# Nanobody side chains against a bacterial integrase DNA-binding domain-containing protein

The target was a bacterial integrase DNA-binding domain-containing protein: MSRQINKLSATAVKTVKPKDKTTRMADGGGLYLEIRPTGSKYWQMKYRYTGKERLLAIGTYPDVTLADARKARDKAKEQLAEDVDPSMAKQLARHGHTAA

The starting nanobody, numbered sequentially along the chain: EVQLVESGGGLVQAGDSLRLSCTASGRTSDIYAVAWFRQAPGKEREFVSVIGLSSGSTDYADSVRGRFSISADSAKNTVYLQMNSLKPEDTAVYYCAVELVESVFLNTEEEFYDHWGQGTQVTVSS

A model of the two together, with the target as the first chain:
Amino acid sequence: MSRQINKLSATAVKTVKPKDKTTRMADGGGLYLEIRPTGSKYWQMKYRYTGKERLLAIGTYPDVTLADARKARDKAKEQLAEDVDPSMAKQLARHGHTAA
Amino acid sequence: EVQLVESGGGLVQAGDSLRLSCTASGRTSDIYAVAWFRQAPGKEREFVSVIGLSSGSTDYADSVRGRFSISADSAKNTVYLQMNSLKPEDTAVYYCAVELVESVFLNTEEEFYDHWGQGTQVTVSS
């Protein structure tokens, strides 16, 4: 299987314009920028775990940069290689750090 | 909600042509792209070709570029894959798949395809 990653440029991410409906701009390896009609831009990663399609929410551009999103993808791929669901790992880490 | 039926597969000799069809039904107004993927026995499913329905833009895997041609007939809700100069290595089950969210670029990764057909077998003998 031929898979390309790192398809986006920082300029493309910065300059992409919203449309009337949500659009996507893929970087590869399941990572993409979701562009909402409002202009908001979110990094997300599609992946498969136990035969089921899952979605990892990474964060909002520009607080999360293209480089940061790529690091998150790489970490998620490492977790998947160890049979760990990245979404579950993120959720557990967040609950473990949430203090009353 | 969206249903896809592939047809046109069969057994052919190397050098022959086949035309595959992917007919969509149900809620077809949300389809932004239609792609073909294929899976040979013991191998992972791989991208073959994609067409963006609004733009008419197309893309192809390097292994099929120049031999395969993808087209759409919106009146019939059907996408075609014309496969020319077939080789034994083209033997696979061919799947059509649809993307229900618009992408700025055509996607070649299966994760972006939300509904899949059941597949049609193409066998190319030497």

All structures and outcomes here were computed, so every statement about binding is a prediction rather than a measurement.

## Trial 1: Glu102 to serine

The first swap put serine in place of Glu102, in the binder's CDR3 loop. The glutamate formed a salt bridge with target Lys19, rested against Thr23 and shared a backbone hydrogen bond with Arg24.

Predicted affinity was much lower, and the starting design remained the parent sequence. No reliable binding pose emerged. Serine is short and neutral, so losing the charge pair with Lys19 was a likely cause.

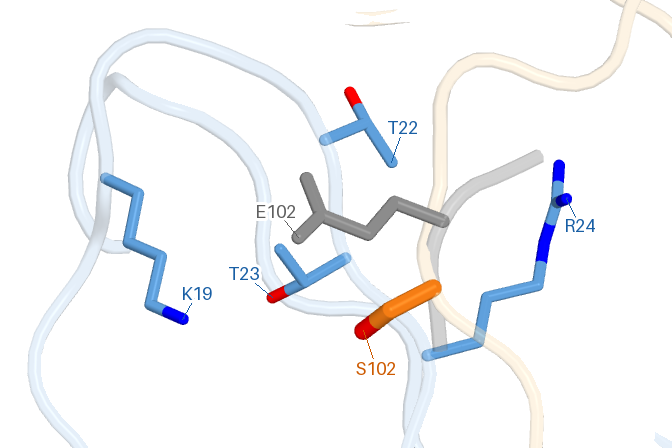
Serine in place of Glu102 near target Lys19, Thr23 and Arg24, with the old side chain gray, the new one orange and target residues blue. These views use one predicted model apiece and draw its polar contacts as dashes; the discussion ignores those that don't recur across predictions.

## Trial 2: Ser103 to phenylalanine

Next came phenylalanine in place of Ser103, a CDR3 residue that only grazed target Arg24.

This raised predicted affinity, and the variant became the parent sequence. The ring lay against target Arg24, Met25, Ala26 and Tyr32, probably burying surface that serine had left uncovered. Binder Val101 also reached target Thr22, while binder Glu111 lost a backbone hydrogen bond to target Lys46.

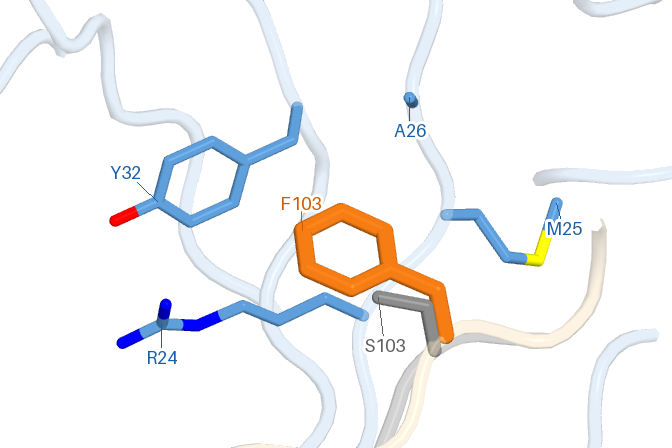
Phenylalanine in place of Ser103, with target Arg24, Met25, Ala26 and Tyr32.

## Trial 3: Asp59 to tryptophan

In CDR2, tryptophan was tried in place of Asp59, which had no consistent contact with the target.

Predicted affinity was essentially unchanged, and the swap was not kept. Tryptophan found no lasting contact either, suggesting that this position lay outside the interface.

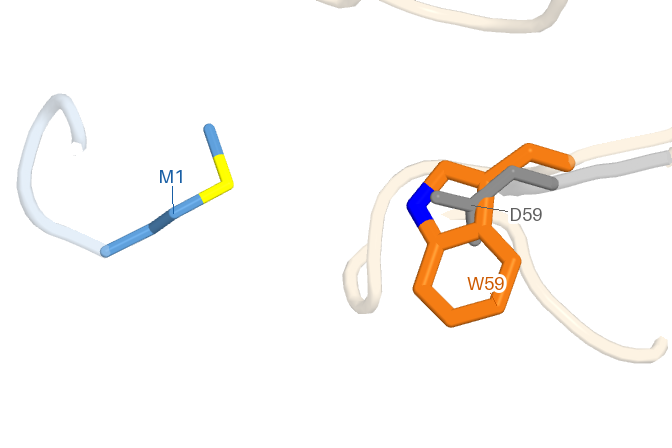
Tryptophan in place of Asp59, with target Met1.

## Trial 4: Glu111 to aspartate

Binder Glu111, in CDR3, formed a salt bridge with target Arg3. Aspartate in its place offered the same charge on a shorter side chain.

Predicted affinity came out lower, so glutamate stayed. The salt bridge survived, leaving no obvious explanation in the contacts. The shorter reach may have made the pairing less comfortable.

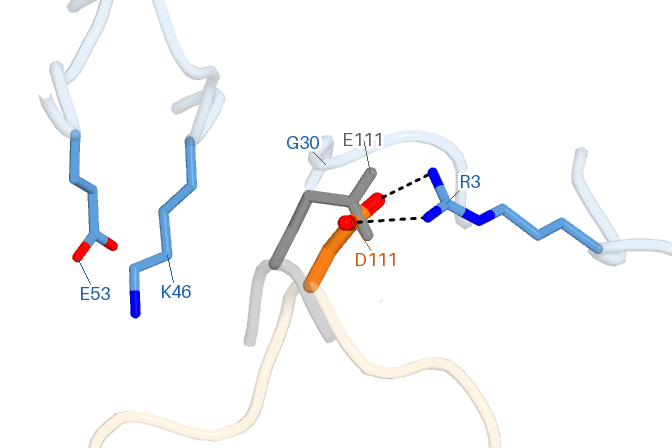
Aspartate in place of Glu111, with target Arg3, Gly30, Lys46 and Glu53.

## Trial 5: Asn107 to leucine

This swap put leucine in place of Asn107, a CDR3 residue that just brushed target Ala26.

Predicted affinity fell sharply, and the parent sequence stood. The complex could not be modelled with confidence. So faint an original contact did not explain the drop, though leucine might have disturbed the loop's shape.

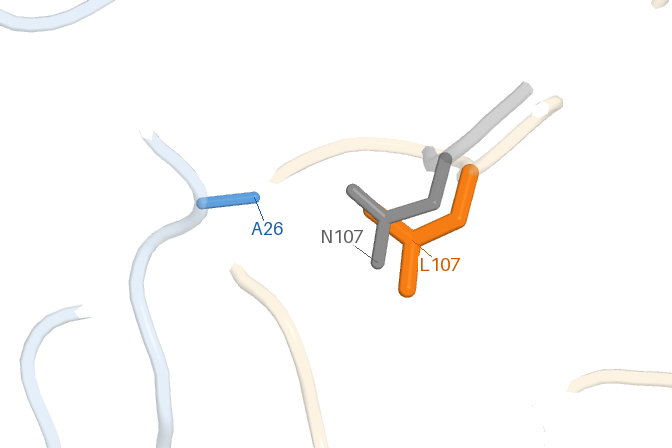
Leucine in place of Asn107, with target Ala26.

## Trial 6: Asn107 to valine

Valine was then tried in place of Asn107, at the same glancing contact with target Ala26.

Predicted affinity was higher, and Val107 joined the parent sequence. Valine touched Ala26 just as lightly, and binder Phe103 lost its contact with target Tyr32, so the contacts did not account for the gain. Valine branches close to the backbone and may have steadied the loop. Given the leucine result, hydrophobicity alone was an unlikely reason.

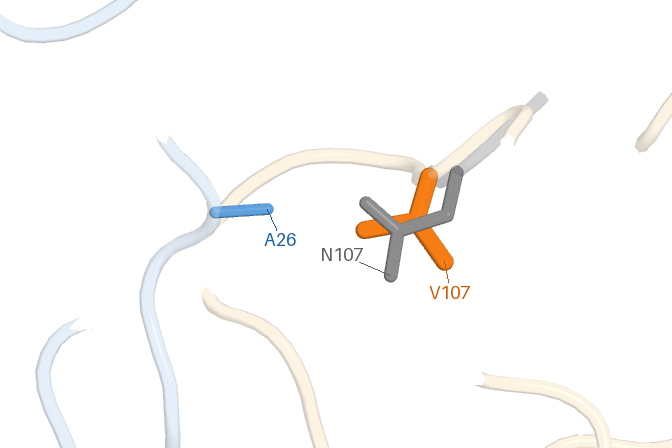
Valine in place of Asn107, with target Ala26.

## Trial 7: Val107 to glutamine

Here glutamine went in place of Val107, whose only contact was the faint one with target Ala26.

The swap lowered predicted affinity and was dropped. Glutamine skimmed target Lys7 and Ala26, and binder Phe103 regained target Tyr32. Possibly the more flexible side chain gave up valine's restraint without making a firm interaction in return.

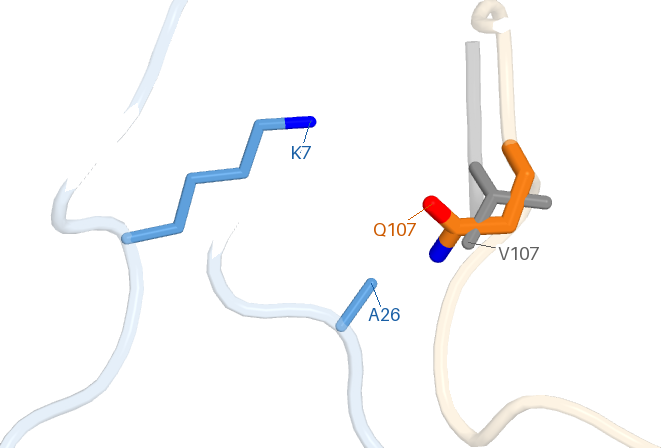
Glutamine in place of Val107, with target Lys7 and Ala26.

## Trial 8: Val107 to glutamate

Glutamate in place of Val107 brought a negative charge to that light contact with target Ala26.

Predicted affinity stayed about level, and the parent sequence kept valine. Glutamate formed a salt bridge with target Lys7 and settled against Ala26. Binder Glu109 paired with target Arg3, while binder Phe103 traded target Met25 for Tyr32. The charge pairs plausibly made up for losing valine, which neutral glutamine could not do.

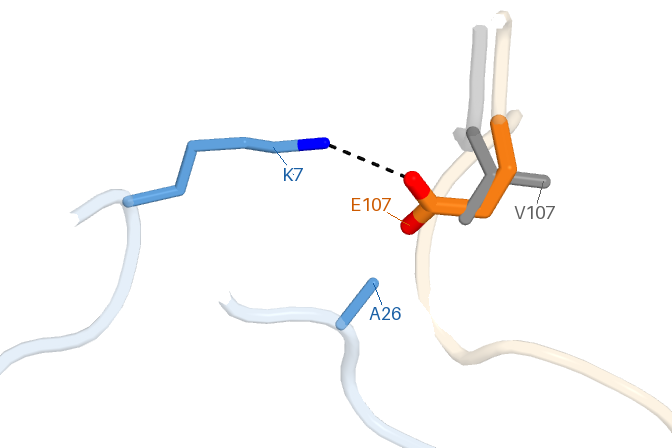
Glutamate in place of Val107, with target Lys7 and Ala26.

## Trial 9: Phe112 to threonine

Further along CDR3, threonine was put in place of Phe112, whose ring lay against target Ala26, Gly30, Tyr32 and Lys46.

The result was higher predicted affinity, and Thr112 was carried forward. Threonine still touched Tyr32, and its backbone hydrogen-bonded to Lys46. Binder Phe103 recovered target Tyr32, binder Glu111 reached target Gly30, and target Thr23 now met binder Val101 instead of Glu102. Both phenylalanines had bordered Ala26, so removing one may have let the loop sit more snugly.

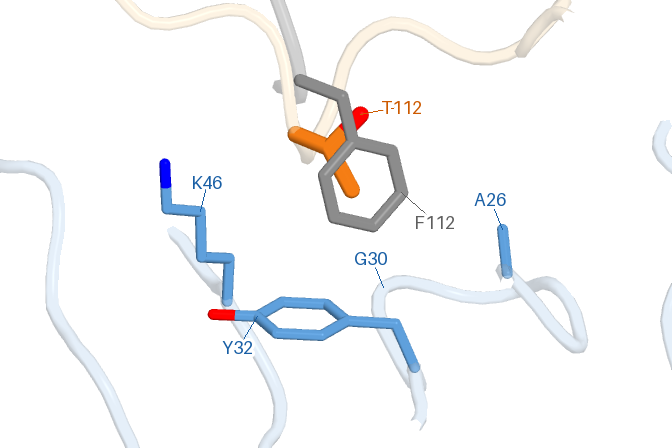
Threonine in place of Phe112, with target Ala26, Gly30, Tyr32 and Lys46.

## Trial 10: Glu109 to leucine

Leucine was tried in place of CDR3 Glu109, which rested on target Gly28 and hydrogen-bonded to the backbone of Gly29.

Predicted affinity was far lower, and the swap was discarded. The model gave no trustworthy pose. Glycine-rich loops leave backbone groups exposed, and leucine's side chain presumably covered them without supplying a hydrogen-bond partner.

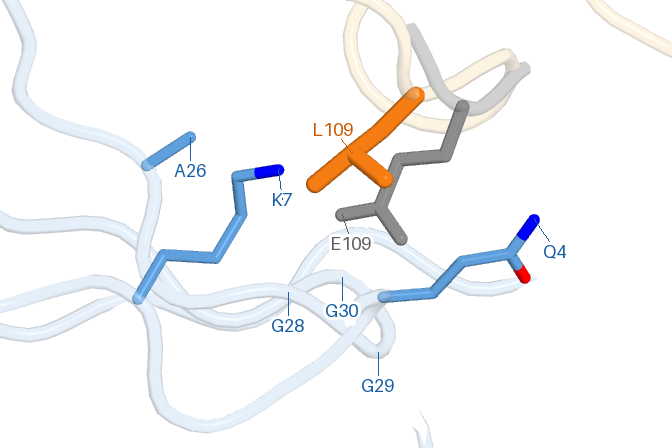
Leucine in place of Glu109, with target Gly28, Gly29 and their neighbors.

## Trial 11: Phe103 to tyrosine

Tyrosine in place of Phe103 added a hydroxyl to the binder ring that covered target Arg24, Met25, Ala26 and Tyr32.

Phenylalanine stayed, because predicted affinity was lower with tyrosine. The new residue hydrogen-bonded to Arg24 but lost Met25, and binder Thr112 came away from target Tyr32. Accommodating the hydroxyl apparently cost more in packing than the bond returned.

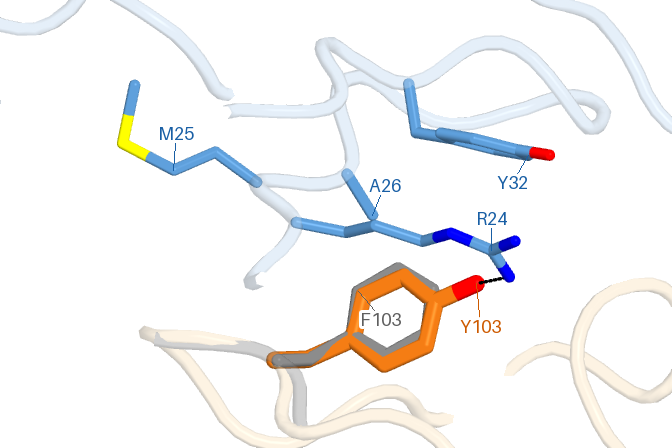
Tyrosine in place of Phe103, with target Arg24, Met25, Ala26 and Tyr32.

## Trial 12: Phe103 to serine

Serine in place of Phe103 restored the starting residue where the ring had spanned target Arg24 to Ala26 and Tyr32.

Predicted affinity dropped steeply, and the reversal was rejected. Serine only grazed Arg24, and binder Thr112 lost target Tyr32. Binder Thr112 and Asp114 made new polar contacts with Arg24, but these seemed a poor substitute for the ring's packing.

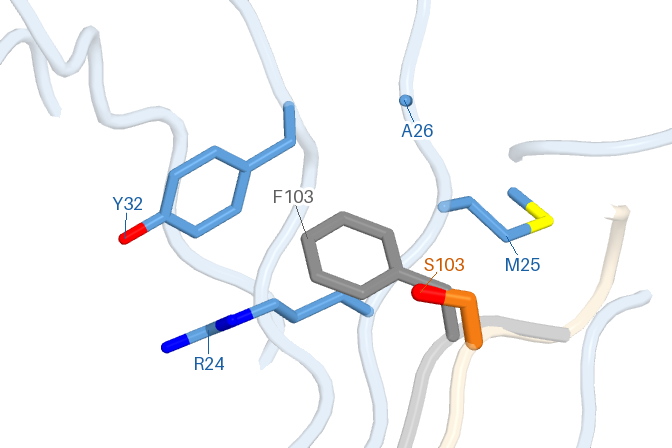
Serine in place of Phe103, with target Arg24, Met25, Ala26 and Tyr32.

## Trial 13: Phe103 to leucine

Leucine in place of Phe103 offered the same target patch, Arg24 to Ala26 and Tyr32, a nonaromatic hydrophobic side chain.

This gave much lower predicted affinity, so the parent sequence was retained. No convincing pose was found. Together with the serine and tyrosine results, that suggested the patch suited a flat, wholly nonpolar ring.

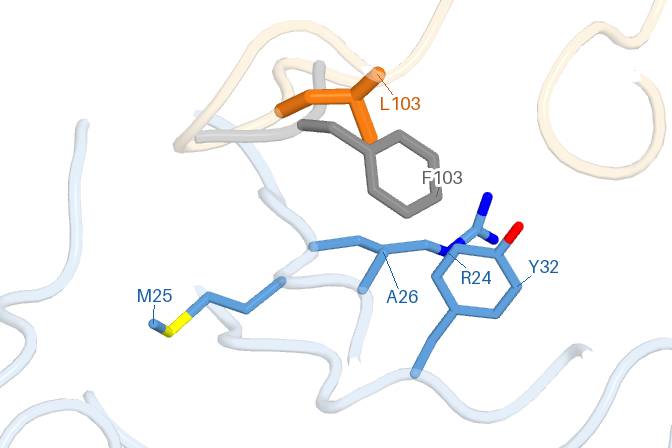
Leucine in place of Phe103, with target Arg24, Met25, Ala26 and Tyr32.

## Trial 14: Asp114 to leucine

Near the end of CDR3, leucine went in place of Asp114. The aspartate formed a salt bridge with target Lys46 but also sat near the like-charged Glu53.

Predicted affinity was greatly reduced, and aspartate stayed. The model could not place the binder reliably. Any relief from repulsion was probably outweighed by losing the salt bridge and putting a nonpolar group beside two charges.

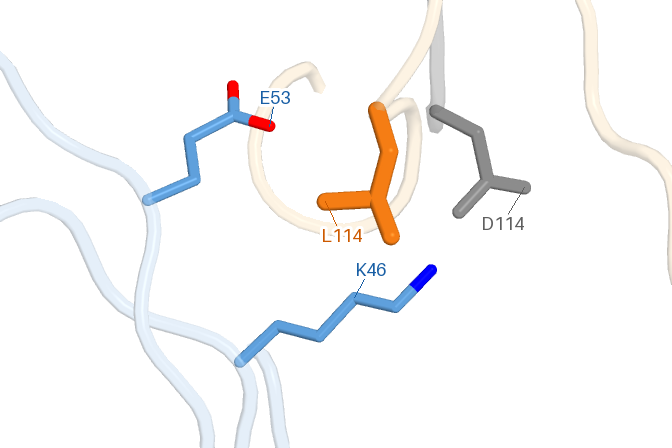
Leucine in place of Asp114, with target Lys46 and Glu53.

## Trial 15: Asp114 to asparagine

Asparagine in place of Asp114 kept nearly the same shape, without the charge, beside target Lys46 and Glu53.

Predicted affinity was again much lower, and the parent sequence did not change. Asparagine made only faint contact with either residue, and the binder's framework Arg45 came near the like-charged target Arg48. Both swaps at 114 pointed to the negative charge as the useful feature.

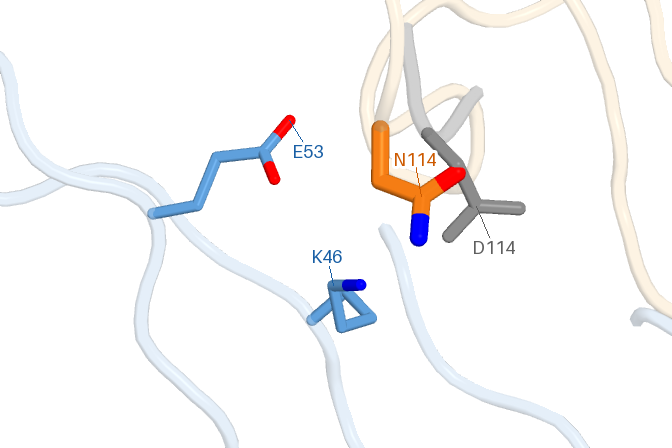
Asparagine in place of Asp114, with target Lys46 and Glu53.

## Trial 16: Glu111 to tyrosine

This trial put tyrosine in place of binder Glu111, which paired with target Arg3 and now also leaned on Gly30.

Lower predicted affinity ruled the swap out. Tyrosine hydrogen-bonded to the backbone of target Gly28 and touched Gly28, Gly30, Tyr32 and Lys46. However, the Arg3 salt bridge disappeared and binder Thr112 lost Tyr32. The broader contact evidently did not repay those losses.

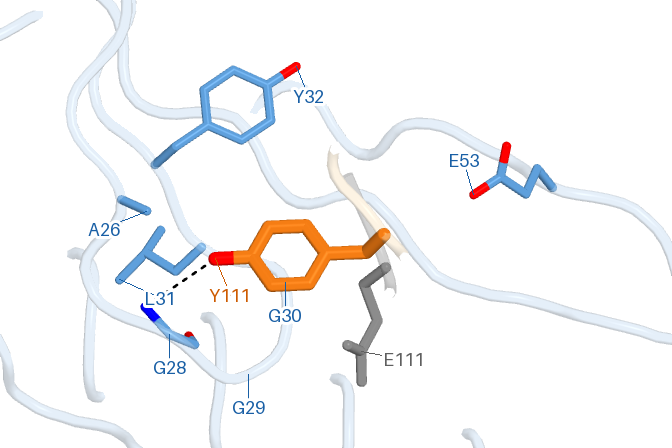
Tyrosine in place of Glu111, with target Gly28, Gly30, Tyr32 and their neighbors.

## Trial 17: Thr112 to valine

Valine in place of Thr112 exchanged a hydroxyl for a methyl group. The binder's threonine lay against target Tyr32 and made a backbone hydrogen bond to Lys46.

Predicted affinity plunged, and threonine was kept. Valine scarcely reached either residue, and binder Glu111 lost target Gly30. Small size alone therefore seemed insufficient. The hydroxyl may have helped position the loop, although the lost hydrogen bond had come from the backbone.

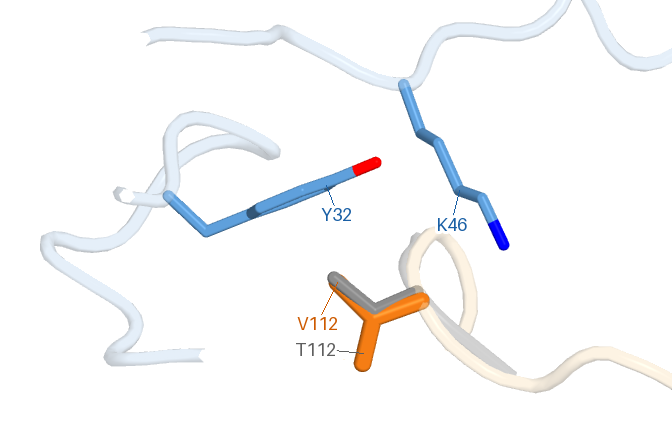
Valine in place of Thr112, with target Tyr32 and Lys46.

## Trial 18: Val101 to glutamine

Glutamine was tried in place of Val101, a CDR3 residue nestled against target Thr22, Thr23 and Arg24.

The variant had far lower predicted affinity and was set aside. Glutamine kept Arg24 and hydrogen-bonded to target Lys46 but left both threonines, while binder Thr112 lost target Tyr32. Compact packing probably mattered more than the added hydrogen bonds, including those from binder Glu102's backbone.

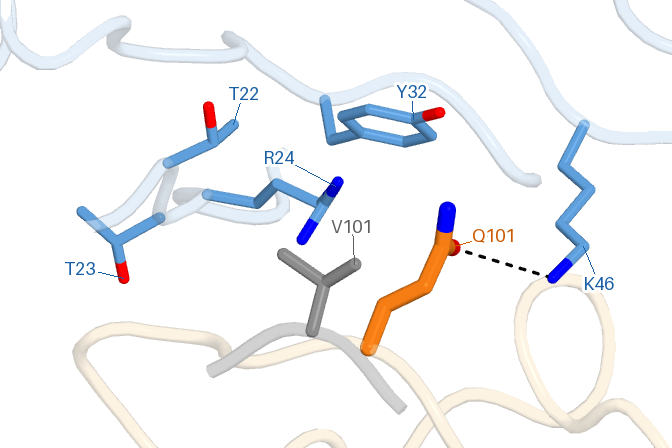
Glutamine in place of Val101, with target Thr22, Thr23, Arg24, Tyr32 and Lys46.

## Trial 19: Tyr113 to lysine

Lysine went in place of Tyr113, a CDR3 residue in only marginal contact with target Glu53.

Predicted affinity was much lower, so tyrosine remained. Lysine formed no salt bridge and merely brushed Glu53. The binder shifted on the target, and its Thr112 lost target Tyr32. The tyrosine may have supported the loop from within the nanobody.

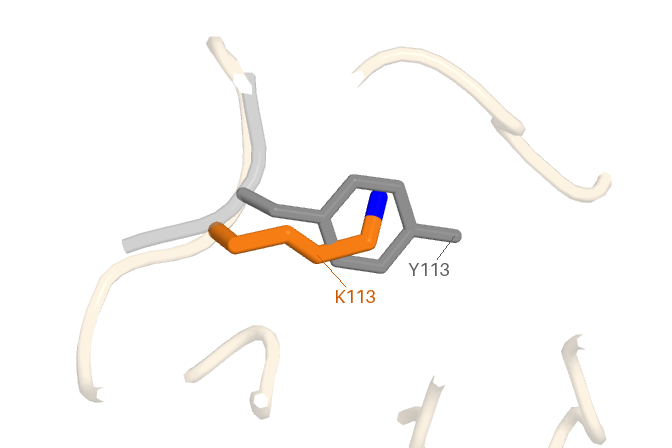
Lysine in place of Tyr113, with no target residue close enough to be drawn.

## The best design and what the target wants

The best design carried phenylalanine in place of Ser103, valine in place of Asn107 and threonine in place of Phe112. Its interface was modelled with confidence, and its predicted affinity was much higher than the starting nanobody's.

Its sequence was: EVQLVESGGGLVQAGDSLRLSCTASGRTSDIYAVAWFRQAPGKEREFVSVIGLSSGSTDYADSVRGRFSISADSAKNTVYLQMNSLKPEDTAVYYCAVELVEFVFLVTEEETYDHWGQGTQVTVSS

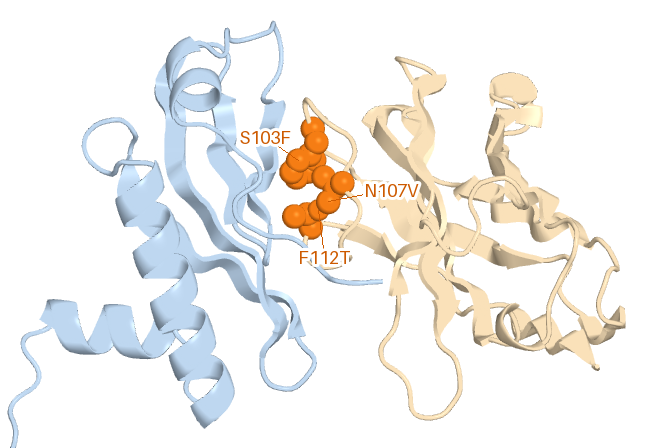
The whole final complex, with the target pale blue, the binder pale orange and the side chains that differ from the start as orange spheres.

The predictions favored an interface carried by CDR3 and laid along the target's strand at Thr23 to Ala26. On the binder, that meant a compact valine at 101 and phenylalanine at 103, bridging the strand and target Tyr32. Binder Glu102 and Val104 made backbone hydrogen bonds with target Arg24, although 104 was never varied.

Around this core, the models preferred acidic binder residues: Glu102 for target Lys19, Glu111 for target Arg3, Asp114 for target Lys46, and Glu109 for the backbone of the target's glycine loop. They also favored threonine at 112, valine or glutamate at 107, and keeping Tyr113 despite its slight contact.

The predictions argued against neutralizing those four acids, shortening Glu111, or putting leucine at 103, 107, 109 or 114. They also disfavored trading snug packing for extra hydrogen bonds, and swaps that pulled binder position 112 away from target Tyr32.